Engineer: The target is a Streptomyces helix-turn-helix transcriptional regulator, possibly a single domain of it, and the binder is an antibody Fv.

Target: MEPRRNHDPASVRRKRIEAGLKQKELAFRVGISTPHMSSIEHGRVSPSPPVLLRLAAALGCEVPDLMPPHEAVSA

Starting design: VH: QVELVQSGAEVKKPGESLKISCKGSGYTFIFDQAGWVRQAPGKGLEWMGEIYTDDDDIEYSPSFQGQVTISADKSISTAYLQWSSLKASDTAMYYCARESDGTTGYAYWGQGTLVTVSS VL: DIALTQPASVSGSPGQSITISCTGTSSDIRGFNLLSWYQQHPGKAPKLMIYEVSKRPSGVSNRFSGSKSGNTASLTISGLQAEDEADYYCSSYVYSPTETVFGGGTKLTVL

Co-folded model of the target and the binder:
């Protein structure tokens, strides 16, 4: 059973790497543990809406940039 | 479900080297983290450090920095804890542990590896 | 760094409620949102009882609850049973530097 996701894991990982951040550095800025950050990037857990918002802010992008393509298009 | 299986108990002498292991497994398991926790006989839990394999990043407790080496081999889902020169004070139970997804805290623990260092 | 202080021991009678405290410094309050409690019986690995202050993992009895006020976290065990006799550790995730810290542990005796 695949968990439902608010985000695109590959986009989150790509944006973090482009920002030059380690997982621990992004986790610090977002207020989650480093293993939690890893779980988000591997698609094992969905970030809550507040966490997703803080991810976008820390990565210098918009929430839709981190969301699945279908949801970004469907609006 | 995740399972962590540690290498067997060790009896060593001061000055010897040692490398103990922790192998993770489970359906859809991804080996991205492993923590090490020490417990000396009759004492409390002490966090030693953790490895994050996505970045090859290692955090050590200040108390253990330079005293041990934490490493991993992702290809076999195994983390390691290593001493170059054991001391009698290294006698303890050593646990590996990891978080469950989205749960901050060690939900999964190995069975422990007892290391006894005596002359 | 955050240091976590617990009482060395607490005791209670079967059926009572008891509370174990865990007090940290105020230097990193974000660590207190990521506080956990572990139960350890003799000869066994620790078991996660509470995470993120007040959340219970699947399979943990609702007799165990967690809370915090300021920089003191509390584990409350209601309806105390003989099997609850164990050592209890609080633990916090800390960001600067990134580490996990355990409290010194509390021995719970059920009288």
């Amino acid at each position: 059973m695949e968990p439902r996701r608010n985000h695109d894991p590959a986009s989150v990982r790509r944006k973090r790497i482009e920002a030059g951040l380690k997982q621990k550095e992004l986790a610090f800025r977002v207020g989650i543990s480093t293993p939690h950050m890893s779980s988000i990037e591997h698609g094992r857990v969905s970030p809550s809406p507040p966490v997703l918002l803080r991810l976008a802010a820390a990565l210098g992008c918009e929430v839709p940039d981190l969301m699945p393509p279908h949801e970004a298009v469907s609006a | 479900q995740v399972e962590l299986v540690q290498s067997g108990a060790e009896v060593k002498k001061p000055g010897e080297s040692l490398k103990i292991s922790c192998k993770g497994s489970g359906y859809t398991f991804i080996f991205d983290q492993a923590g090490w926790v020490r417990q000396a006989p009759g004492k409390g839990l002490e966090w030693m450090g953790e490895i994050y394999t996505d970045d090859d990043d290692i955090e050590y407790s200040p108390s253990f920095q330079g005293q041990v080496t934490i490493s991993a081999d992702k290809s076999i889902s195994t983390a390691y804890l290593q001493w170059s020169s054991l001391k009698a004070s290294d006698t303890a139970m050593y646990y590996c542990a990891r978080e469950s997804d989205g749960t901050t805290g060690y939900a999964y623990w190995g069975q422990g590896t007892l290391v006894t260092v005596s002359s | 760094d955050i240091a976590l202080t617990q009482p060395a021991s607490v005791s209670g009678s079967p059926g009572q409620s008891i509370t174990i405290s865990c007090t940290g410094t105020s230097s990193d309050i974000r660590g207190f949102n990521l506080l956990s409690w572990y139960q350890q019986h003799p000869g066994k690995a620790p078991k996660l009882m509470i995470y993120e202050v007040s959340k219970r993992p699947s399979g943990v009895s609702n007799r165990f609850s967690g809370s915090k006020s300021g920089n003191t976290a509390s584990l409350t065990i209601s309806g105390l049973q003989a099997e609850d006799e164990a050592d209890y550790y609080c633990s916090s995730y800390v960001y600067s530097p990134t580490e996990t810290v355990f409290g010194g542990g509390t021995k719970l005796t059920v009288l």

How does this design sit?

Analyst: All structures and outcomes here are computed predictions, unconfirmed by experiment. Numbering runs sequentially along each chain. Binder residues are marked heavy or light, and the rest are the target's.

The acidic CDR-H2 loop faces a basic patch: heavy Asp55 pairs with Arg16, heavy Asp57 with Lys22 and Lys24, and heavy Glu59 with Lys24. Heavy Asp54 hydrogen-bonds to Gln23, Ser38 and His42. CDR-H1 and CDR-H3 meet Pro35 and Arg44, while the light chain lies over Phe28 and the stretch from Gly31 to Thr34.

Engineer: Heavy Ile30 rests against His42 and Arg44, and heavy Asp57 has those lysine salt bridges. What's the verdict on heavy I30A with heavy D57G?

Analyst: Unfavourable, with weaker predicted binding. The alanine only grazes Arg44, the glycine keeps no steady contact, and the pose shifts. Heavy Glu50 picks up Lys24, but heavy Asp32 loses Ser38 and Arg44. Lost packing and lost charge pairing could both contribute.

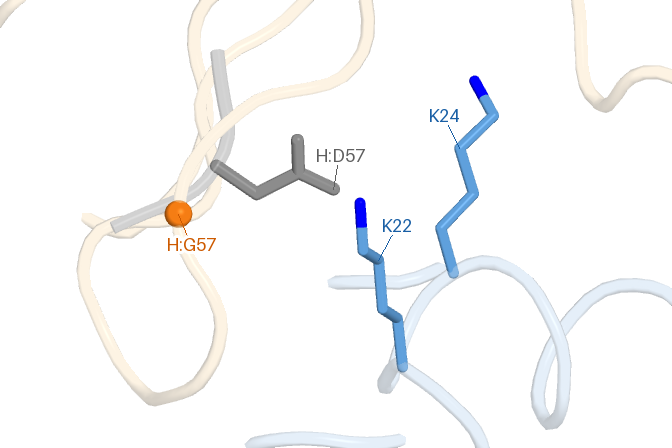
Heavy D57G with Lys22 and Lys24, showing the old side chain in gray, the new residue in orange and target residues in blue. Only one of the repeated predictions is pictured each time, with dashes for its possible hydrogen bonds; some don't hold up in repeat predictions, and the text doesn't count them.

Engineer: Heavy Asp32 bonds to Ser38 and pairs with Arg44; light Asn33 has no steady contact. With heavy D32N and light N33K, would binding suffer?

Analyst: Yes, it's predicted to suffer. The new asparagine keeps the Ser38 bond and meets Pro35, but cannot form the salt bridge, and the lysine finds no target partner. The binder shifts and heavy Asp54 loses its His42 bond, which may add to the cost.

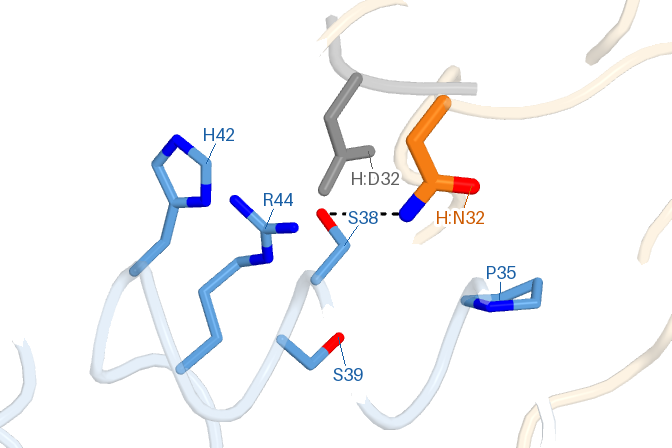
Heavy D32N with target Pro35, Ser38 and Arg44.

Engineer: In CDR-L3, light Tyr93 touches Ser33 and hydrogen-bonds to Thr34, which light Thr98 just brushes. How would you characterise the impact of light Y93K and light T98Y on the bound state?

Analyst: The modelled bound state is stabilised, making this the running best. In a shifted pose, light Lys93 lies against Phe28 and light Tyr98 against Lys24, while heavy Asp55 gives up Arg16. Each new pairing offers a lysine's long hydrocarbon stem to an aromatic ring, a plausible gain, though neither mutation can take the credit alone.

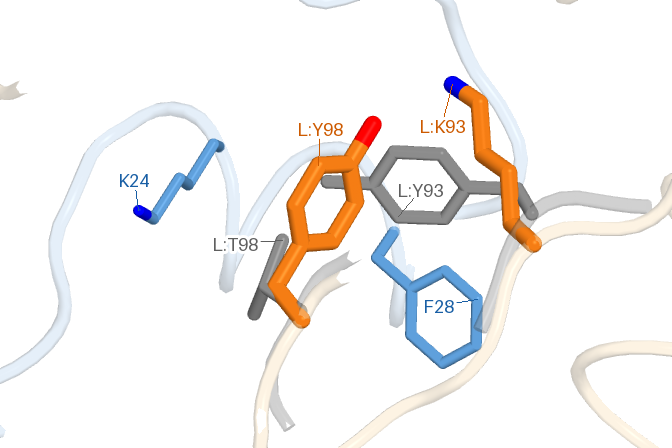
Light Y93K and T98Y with target Lys24 and Phe28, the old binder laid onto the new pose.

Engineer: Heavy Ile30 now leans only on Arg44, and light Glu52 skims Gly31. Say whether heavy I30Q with light E52S raises binding.

Analyst: It doesn't; predicted binding is flat, and the running best stays. Glutamine also leans on Arg44, and serine makes no lasting contact. That packing apparently doesn't require a hydrophobic residue.

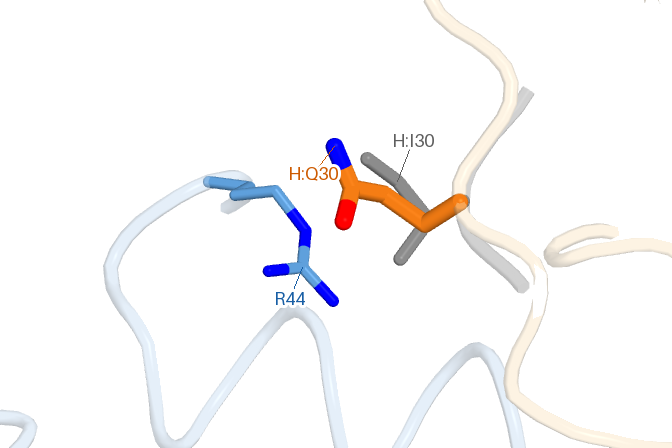
Heavy I30Q with target Arg44.

Engineer: Heavy Glu99, in CDR-H3, sits against Ser33 and Pro35 and bonds to the Thr34 backbone. Light Val94 grazes Phe28. Will heavy E99I and light V94N let the binder engage more strongly?

Analyst: No, far less strongly in the prediction. Isoleucine retains only Ser33, and asparagine has no steady partner. Heavy Gln33 also loses Pro35, and heavy Asp54 loses Gln23. Isoleucine's side chain cannot hydrogen-bond to Thr34, probably part of the explanation.

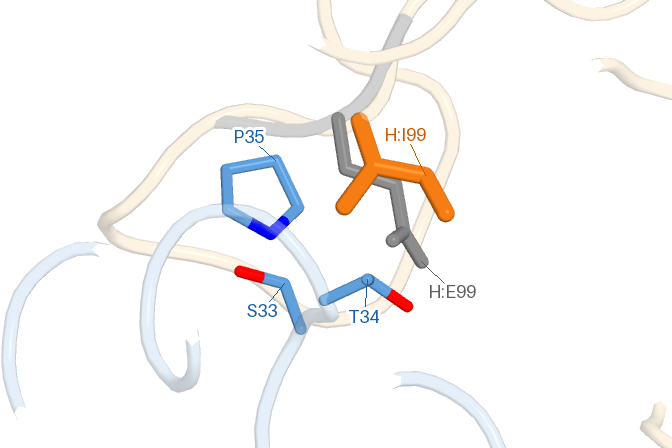
Heavy E99I with target Ser33, Thr34 and Pro35.

Engineer: Heavy Thr28 has no steady contact. Heavy Asp101 bonds to Ser39, touches His36, and uses its backbone to bond to Ser33 and His36. Is the variant with heavy T28G and heavy D101E going to bind worse?

Analyst: No, it's expected to bind better, and both mutations carry forward. Glutamate keeps the Ser33 and Ser39 bonds and trades His36 for packing against Pro35. Its extra reach may fit better, although the glycine, still without a target contact, could help by altering CDR-H1.

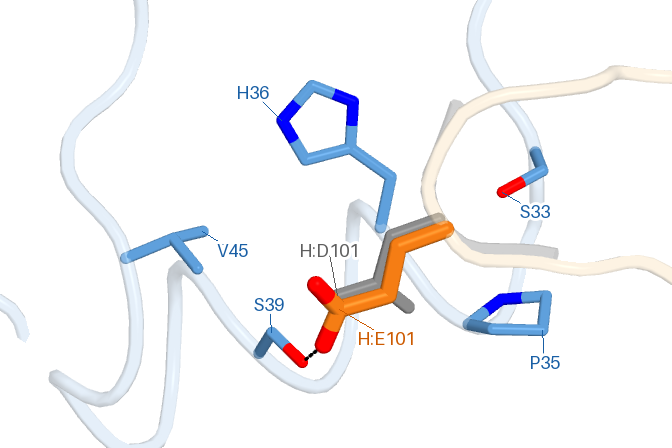
Heavy D101E with target Ser33, Pro35, His36 and Ser39.

Engineer: Heavy Tyr106 has no regular target partner, and light Tyr95 lies against Phe28. What's the verdict on heavy Y106F with light Y95S?

Analyst: Favourable: computed binding improves, giving a new running best. Serine still meets Phe28, and heavy Phe106 stays off the target. Elsewhere, heavy Asp54 settles against Ser38 and heavy Glu59 against Lys24. The benefit may be indirect, since the mutated residues' own contacts don't explain it.

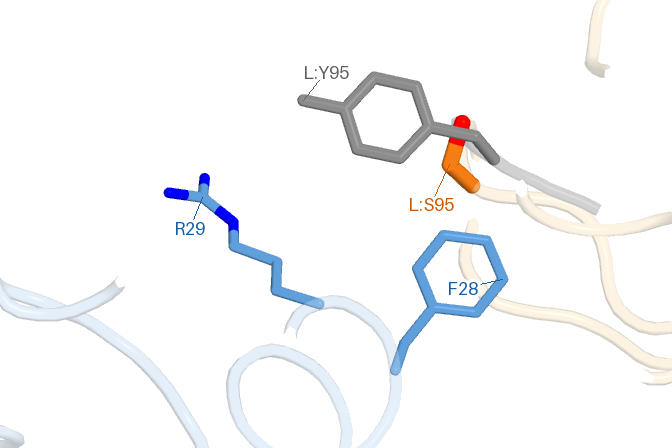
Light Y95S with target Phe28 and Arg29.

Engineer: Heavy Asp55 touches Gln23 and bonds to its backbone; heavy Glu101 holds Ser33, Pro35 and Ser39. If heavy D55N and heavy E101N were made, would binding suffer?

Analyst: Yes, predicted binding would suffer greatly. Heavy Asn55 lets go of the target. Heavy Asn101 keeps the Ser39 bond and meets His36, but loses Ser33 and Pro35. Neutralising an acid near the basic patch may hurt, though this trial doesn't separate the mutations.

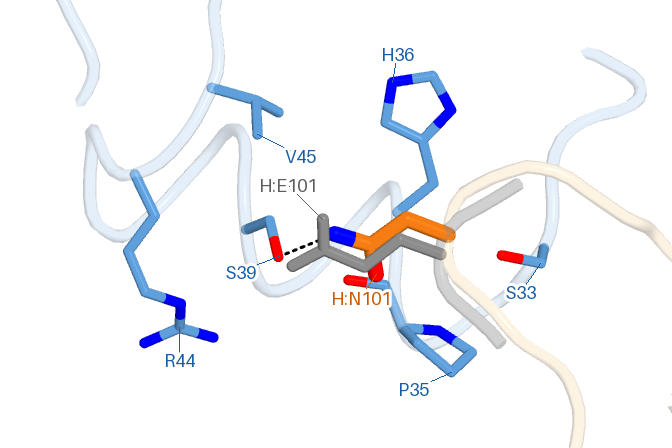
Heavy E101N with target Ser33, Pro35, His36 and Ser39.

Engineer: Heavy Asp54 now pairs with Arg13 and bonds to Gln23, Ser38 and His42, though it sits near the like-charged Glu41. Heavy Asp57 bridges Lys22 and Lys24. How do heavy D54T and heavy D57L affect the bound state?

Analyst: It's sharply destabilised in the model. Threonine keeps just the Gln23 bond, leucine hardly reaches the lysines, and heavy Glu59 loses Lys24 as the pose moves. The lost salt bridges and hydrogen bonds likely outweigh any relief from Glu41 repulsion.

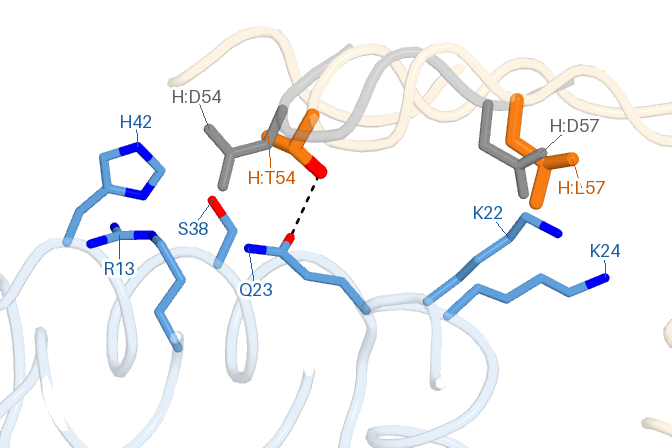
Heavy D54T and D57L with target Arg13, Lys22, Gln23, Lys24, Ser38 and His42.

Engineer: Heavy Ile30 contacts Arg44, and light Leu34, in CDR-L1, covers Phe28 and Gly31. Say whether heavy I30V with light L34Y raises binding.

Analyst: It doesn't; modelled binding is about level, so neither is kept. Both preserve the packing, and tyrosine adds hydrogen bonds to the Phe28 and Gly31 backbone. Those may only repay the cost of displacing water.

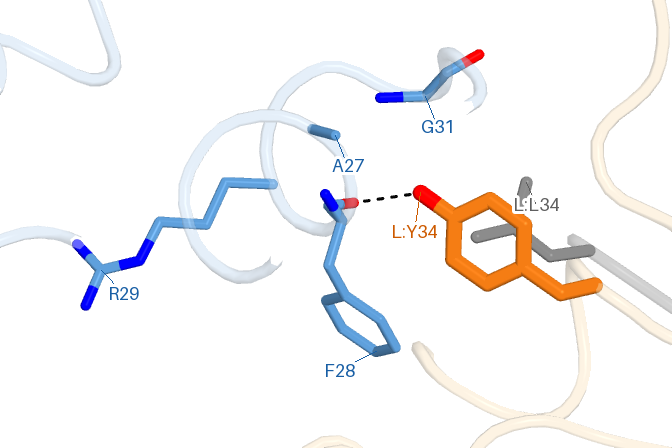
Light L34Y with target Phe28 and Gly31.

Engineer: Heavy Gln33 rests on Pro35, while light Tyr98 now spans Lys24, Glu25 and Phe28. Will heavy Q33F and light Y98K strengthen engagement?

Analyst: No, it's predicted to be much weaker. The lysine forms a salt bridge with Glu25 but abandons Lys24 and Phe28, and the phenylalanine leaves Pro35, merely brushing Thr34. The new charge pair seemingly cannot cover the packing lost across both sites.

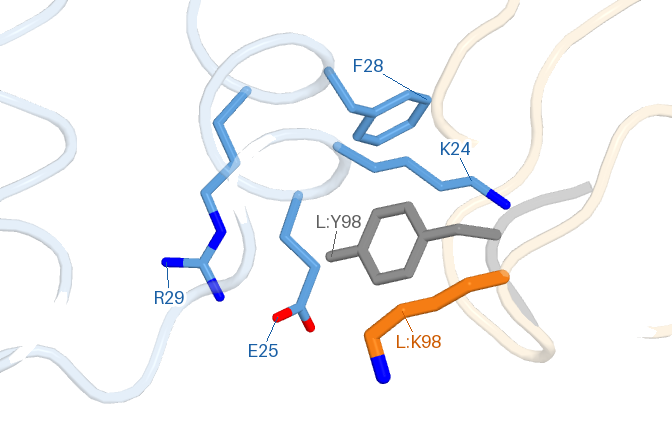
Light Y98K with target Lys24, Glu25 and Phe28.

Engineer: Light Tyr98 has that same span, and heavy Glu101 contacts Ser33, Pro35 and Ser39. Is heavy E101R with light Y98L going to bind worse?

Analyst: No, about equally by prediction, so the running best stands. Arginine keeps the backbone bond to Ser33 and lies against His36 and Val45; leucine retains Lys24 and Phe28. This suggests heavy position 101 needn't be acidic, nor light position 98 aromatic, unless the effects offset each other.

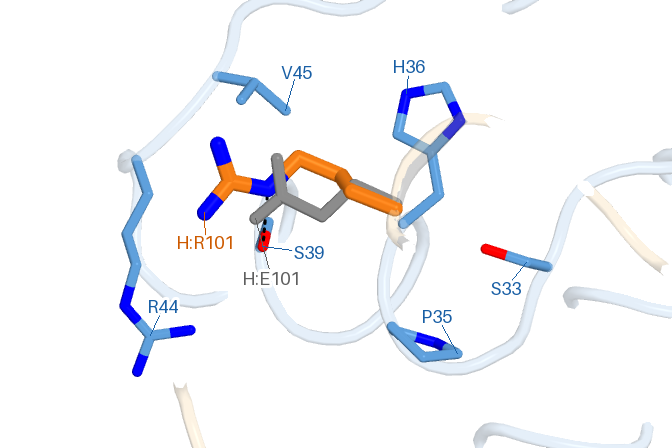
Heavy E101R with target Ser33, His36 and Val45.

Engineer: Heavy Glu99 bonds to the Thr34 backbone between Ser33 and Pro35, and light Tyr98 covers Lys24, Glu25 and Phe28. What's the verdict on heavy E99W with light Y98L?

Analyst: Unfavourable, with far weaker computed binding. Both replacements keep their packing partners, but tryptophan lacks the Thr34 bond. Since light Y98L also appears in the preceding neutral trial, heavy E99W is the likelier cause.

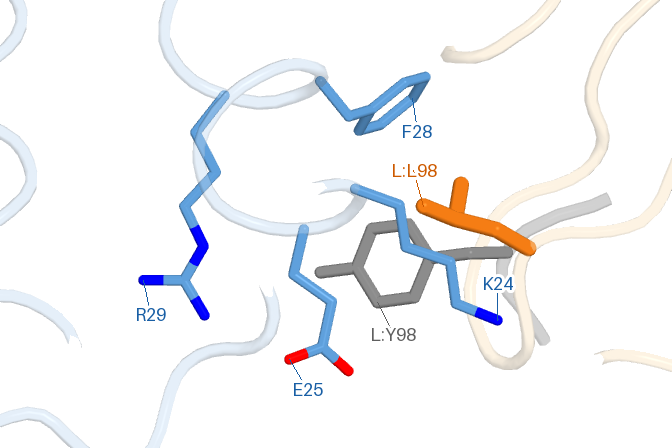
Light Y98L with target Lys24, Glu25 and Phe28.

Engineer: Heavy Arg98 only skims Pro35, as light Asp28 does Phe28. Would binding suffer with heavy R98P and light D28S?

Analyst: Yes, a large drop is predicted. Neither new residue holds the target, and heavy Asp54 loses packing against Gln23 and Ser38. Such faint original contacts don't explain the drop; proline may distort the base of CDR-H3.

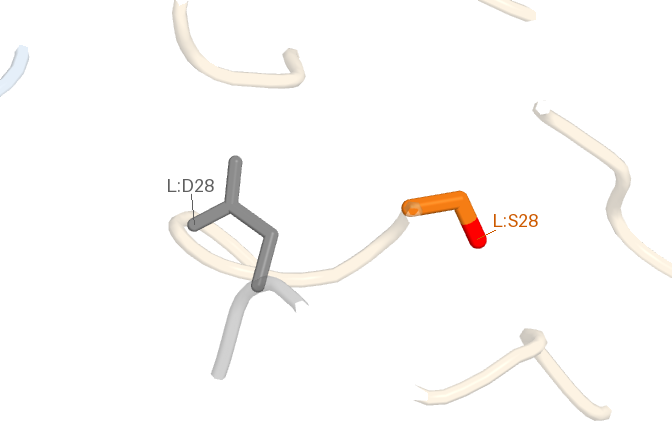
Light D28S, with the old binder laid onto the new pose and no target residue close enough to draw.

Engineer: Heavy Asp54 engages Arg13, Gln23, Ser38 and His42, and heavy Glu101 engages Ser33, Pro35 and Ser39. What do heavy D54Q and heavy E101K do to the bound state?

Analyst: They're predicted to destabilise it greatly. The pose shifts, with glutamine keeping only Gln23 and His42, and lysine only its backbone bond to Ser33. Because arginine appears tolerated at heavy position 101, losing the aspartate is the stronger suspect, though lysine also lacks arginine's packing.

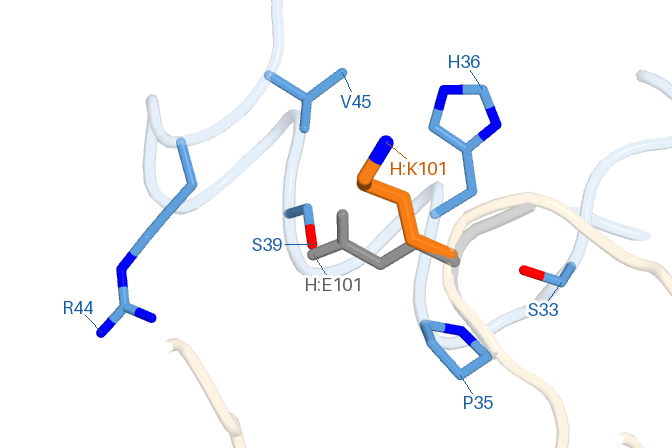
Heavy E101K with target Ser33, Pro35 and Ser39.

Engineer: Heavy Thr104, in CDR-H3, nestles against Ile32 and Ser33, and light Leu34 against Phe28 and Gly31. Will heavy T104H and light L34F engage the target more strongly?

Analyst: No, much less strongly, as modelled. Histidine bonds to the backbone of Gly31, Ile32 and Ser33, while phenylalanine keeps only Gly31. Heavy Glu99 loses its Thr34 bond, so the larger residues may gain contacts at the expense of a more valuable one.

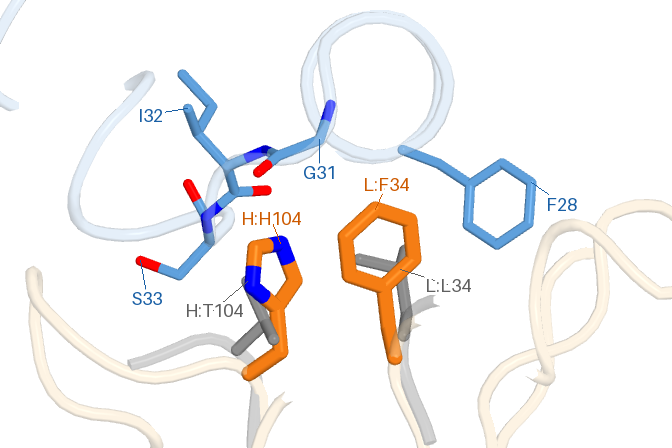
Heavy T104H and light L34F with target Phe28, Gly31, Ile32 and Ser33.

Engineer: Again heavy Thr104 touches Ile32 and Ser33, and light Glu52 grazes Gly31. Is heavy T104W with light E52N going to bind worse?

Analyst: Yes, far worse in the prediction. Tryptophan spreads across Ala27, Phe28 and Gly31 through Ser33, and asparagine has no steady contact. Heavy Glu99 again loses its Thr34 bond, suggesting that bulk at heavy position 104 disturbs it.

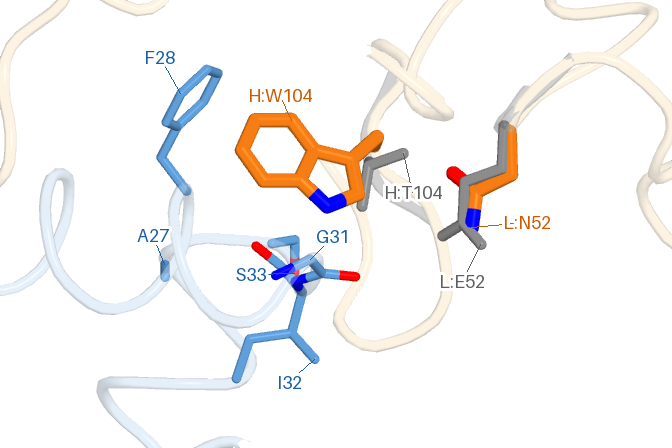
Heavy T104W and light E52N with target Ala27, Phe28, Gly31, Ile32 and Ser33.

Engineer: Heavy Ile30 lies against Arg44, and light Arg30 against Phe28. Say whether heavy I30F with light R30K raises binding.

Analyst: It doesn't; expected binding is about the same. Both contacts persist and lysine adds a bond to the Arg29 backbone, while heavy Asp54 loses its packing against Ser38. Varied side chains seem able to rest on Arg44.

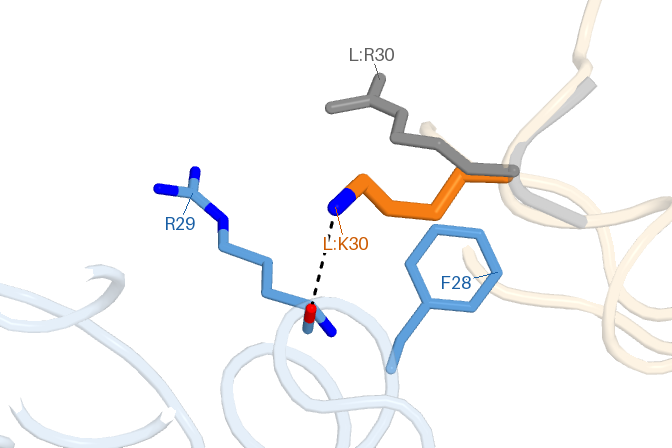
Light R30K with target Phe28 and Arg29.

Engineer: Which design comes out best overall?

Analyst: The one carrying heavy T28G, D101E and Y106F with light Y93K, Y95S and T98Y. It's predicted to bind far better than the start, with a confidently modelled interface.

Final design: VH: QVELVQSGAEVKKPGESLKISCKGSGYGFIFDQAGWVRQAPGKGLEWMGEIYTDDDDIEYSPSFQGQVTISADKSISTAYLQWSSLKASDTAMYYCARESEGTTGFAYWGQGTLVTVSS VL: DIALTQPASVSGSPGQSITISCTGTSSDIRGFNLLSWYQQHPGKAPKLMIYEVSKRPSGVSNRFSGSKSGNTASLTISGLQAEDEADYYCSSKVSSPYETVFGGGTKLTVL

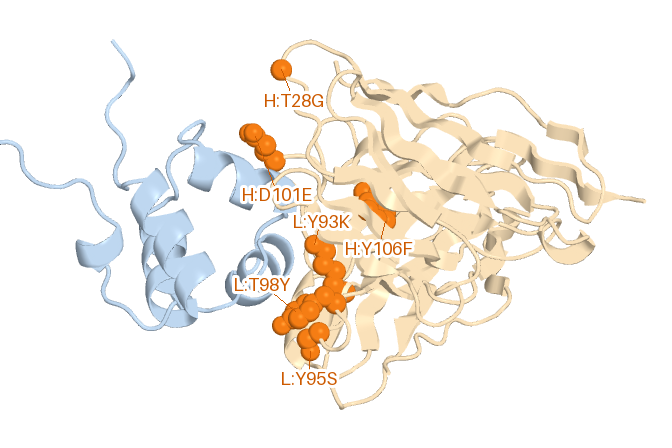
The whole final complex, with the target pale blue, the binder pale orange and side chains that differ from the start as orange spheres.

Engineer: What does this target want from a binder?

Analyst: The mutations come in pairs, so single-position preferences are inferences. The predictions favour an acidic CDR-H2: heavy Asp54 for Arg13, Gln23, Ser38 and His42, heavy Asp55 for Gln23, and heavy Asp57 and Glu59 for the Lys22 and Lys24 patch. In CDR-H3, they favour heavy Glu99 bonded to the Thr34 backbone, a compact heavy Thr104, and a long residue at heavy position 101 that both packs and keeps its backbone bond to Ser33, as glutamate and arginine do.

They also favour keeping heavy Asp32 and Gln33 beside Pro35, and surrounding Phe28 with light positions 30, 34, 93 and 95, with tyrosine or leucine at light position 98 reaching Lys24 too. Heavy position 30 accepts varied residues that reach Arg44.

The changes to avoid, by these predictions, are stripping the CDR-H2 acids, making heavy position 99 hydrophobic, putting a ring at heavy position 104, and probably proline at heavy position 98. Extra contacts offer little when they displace those that anchor the interface.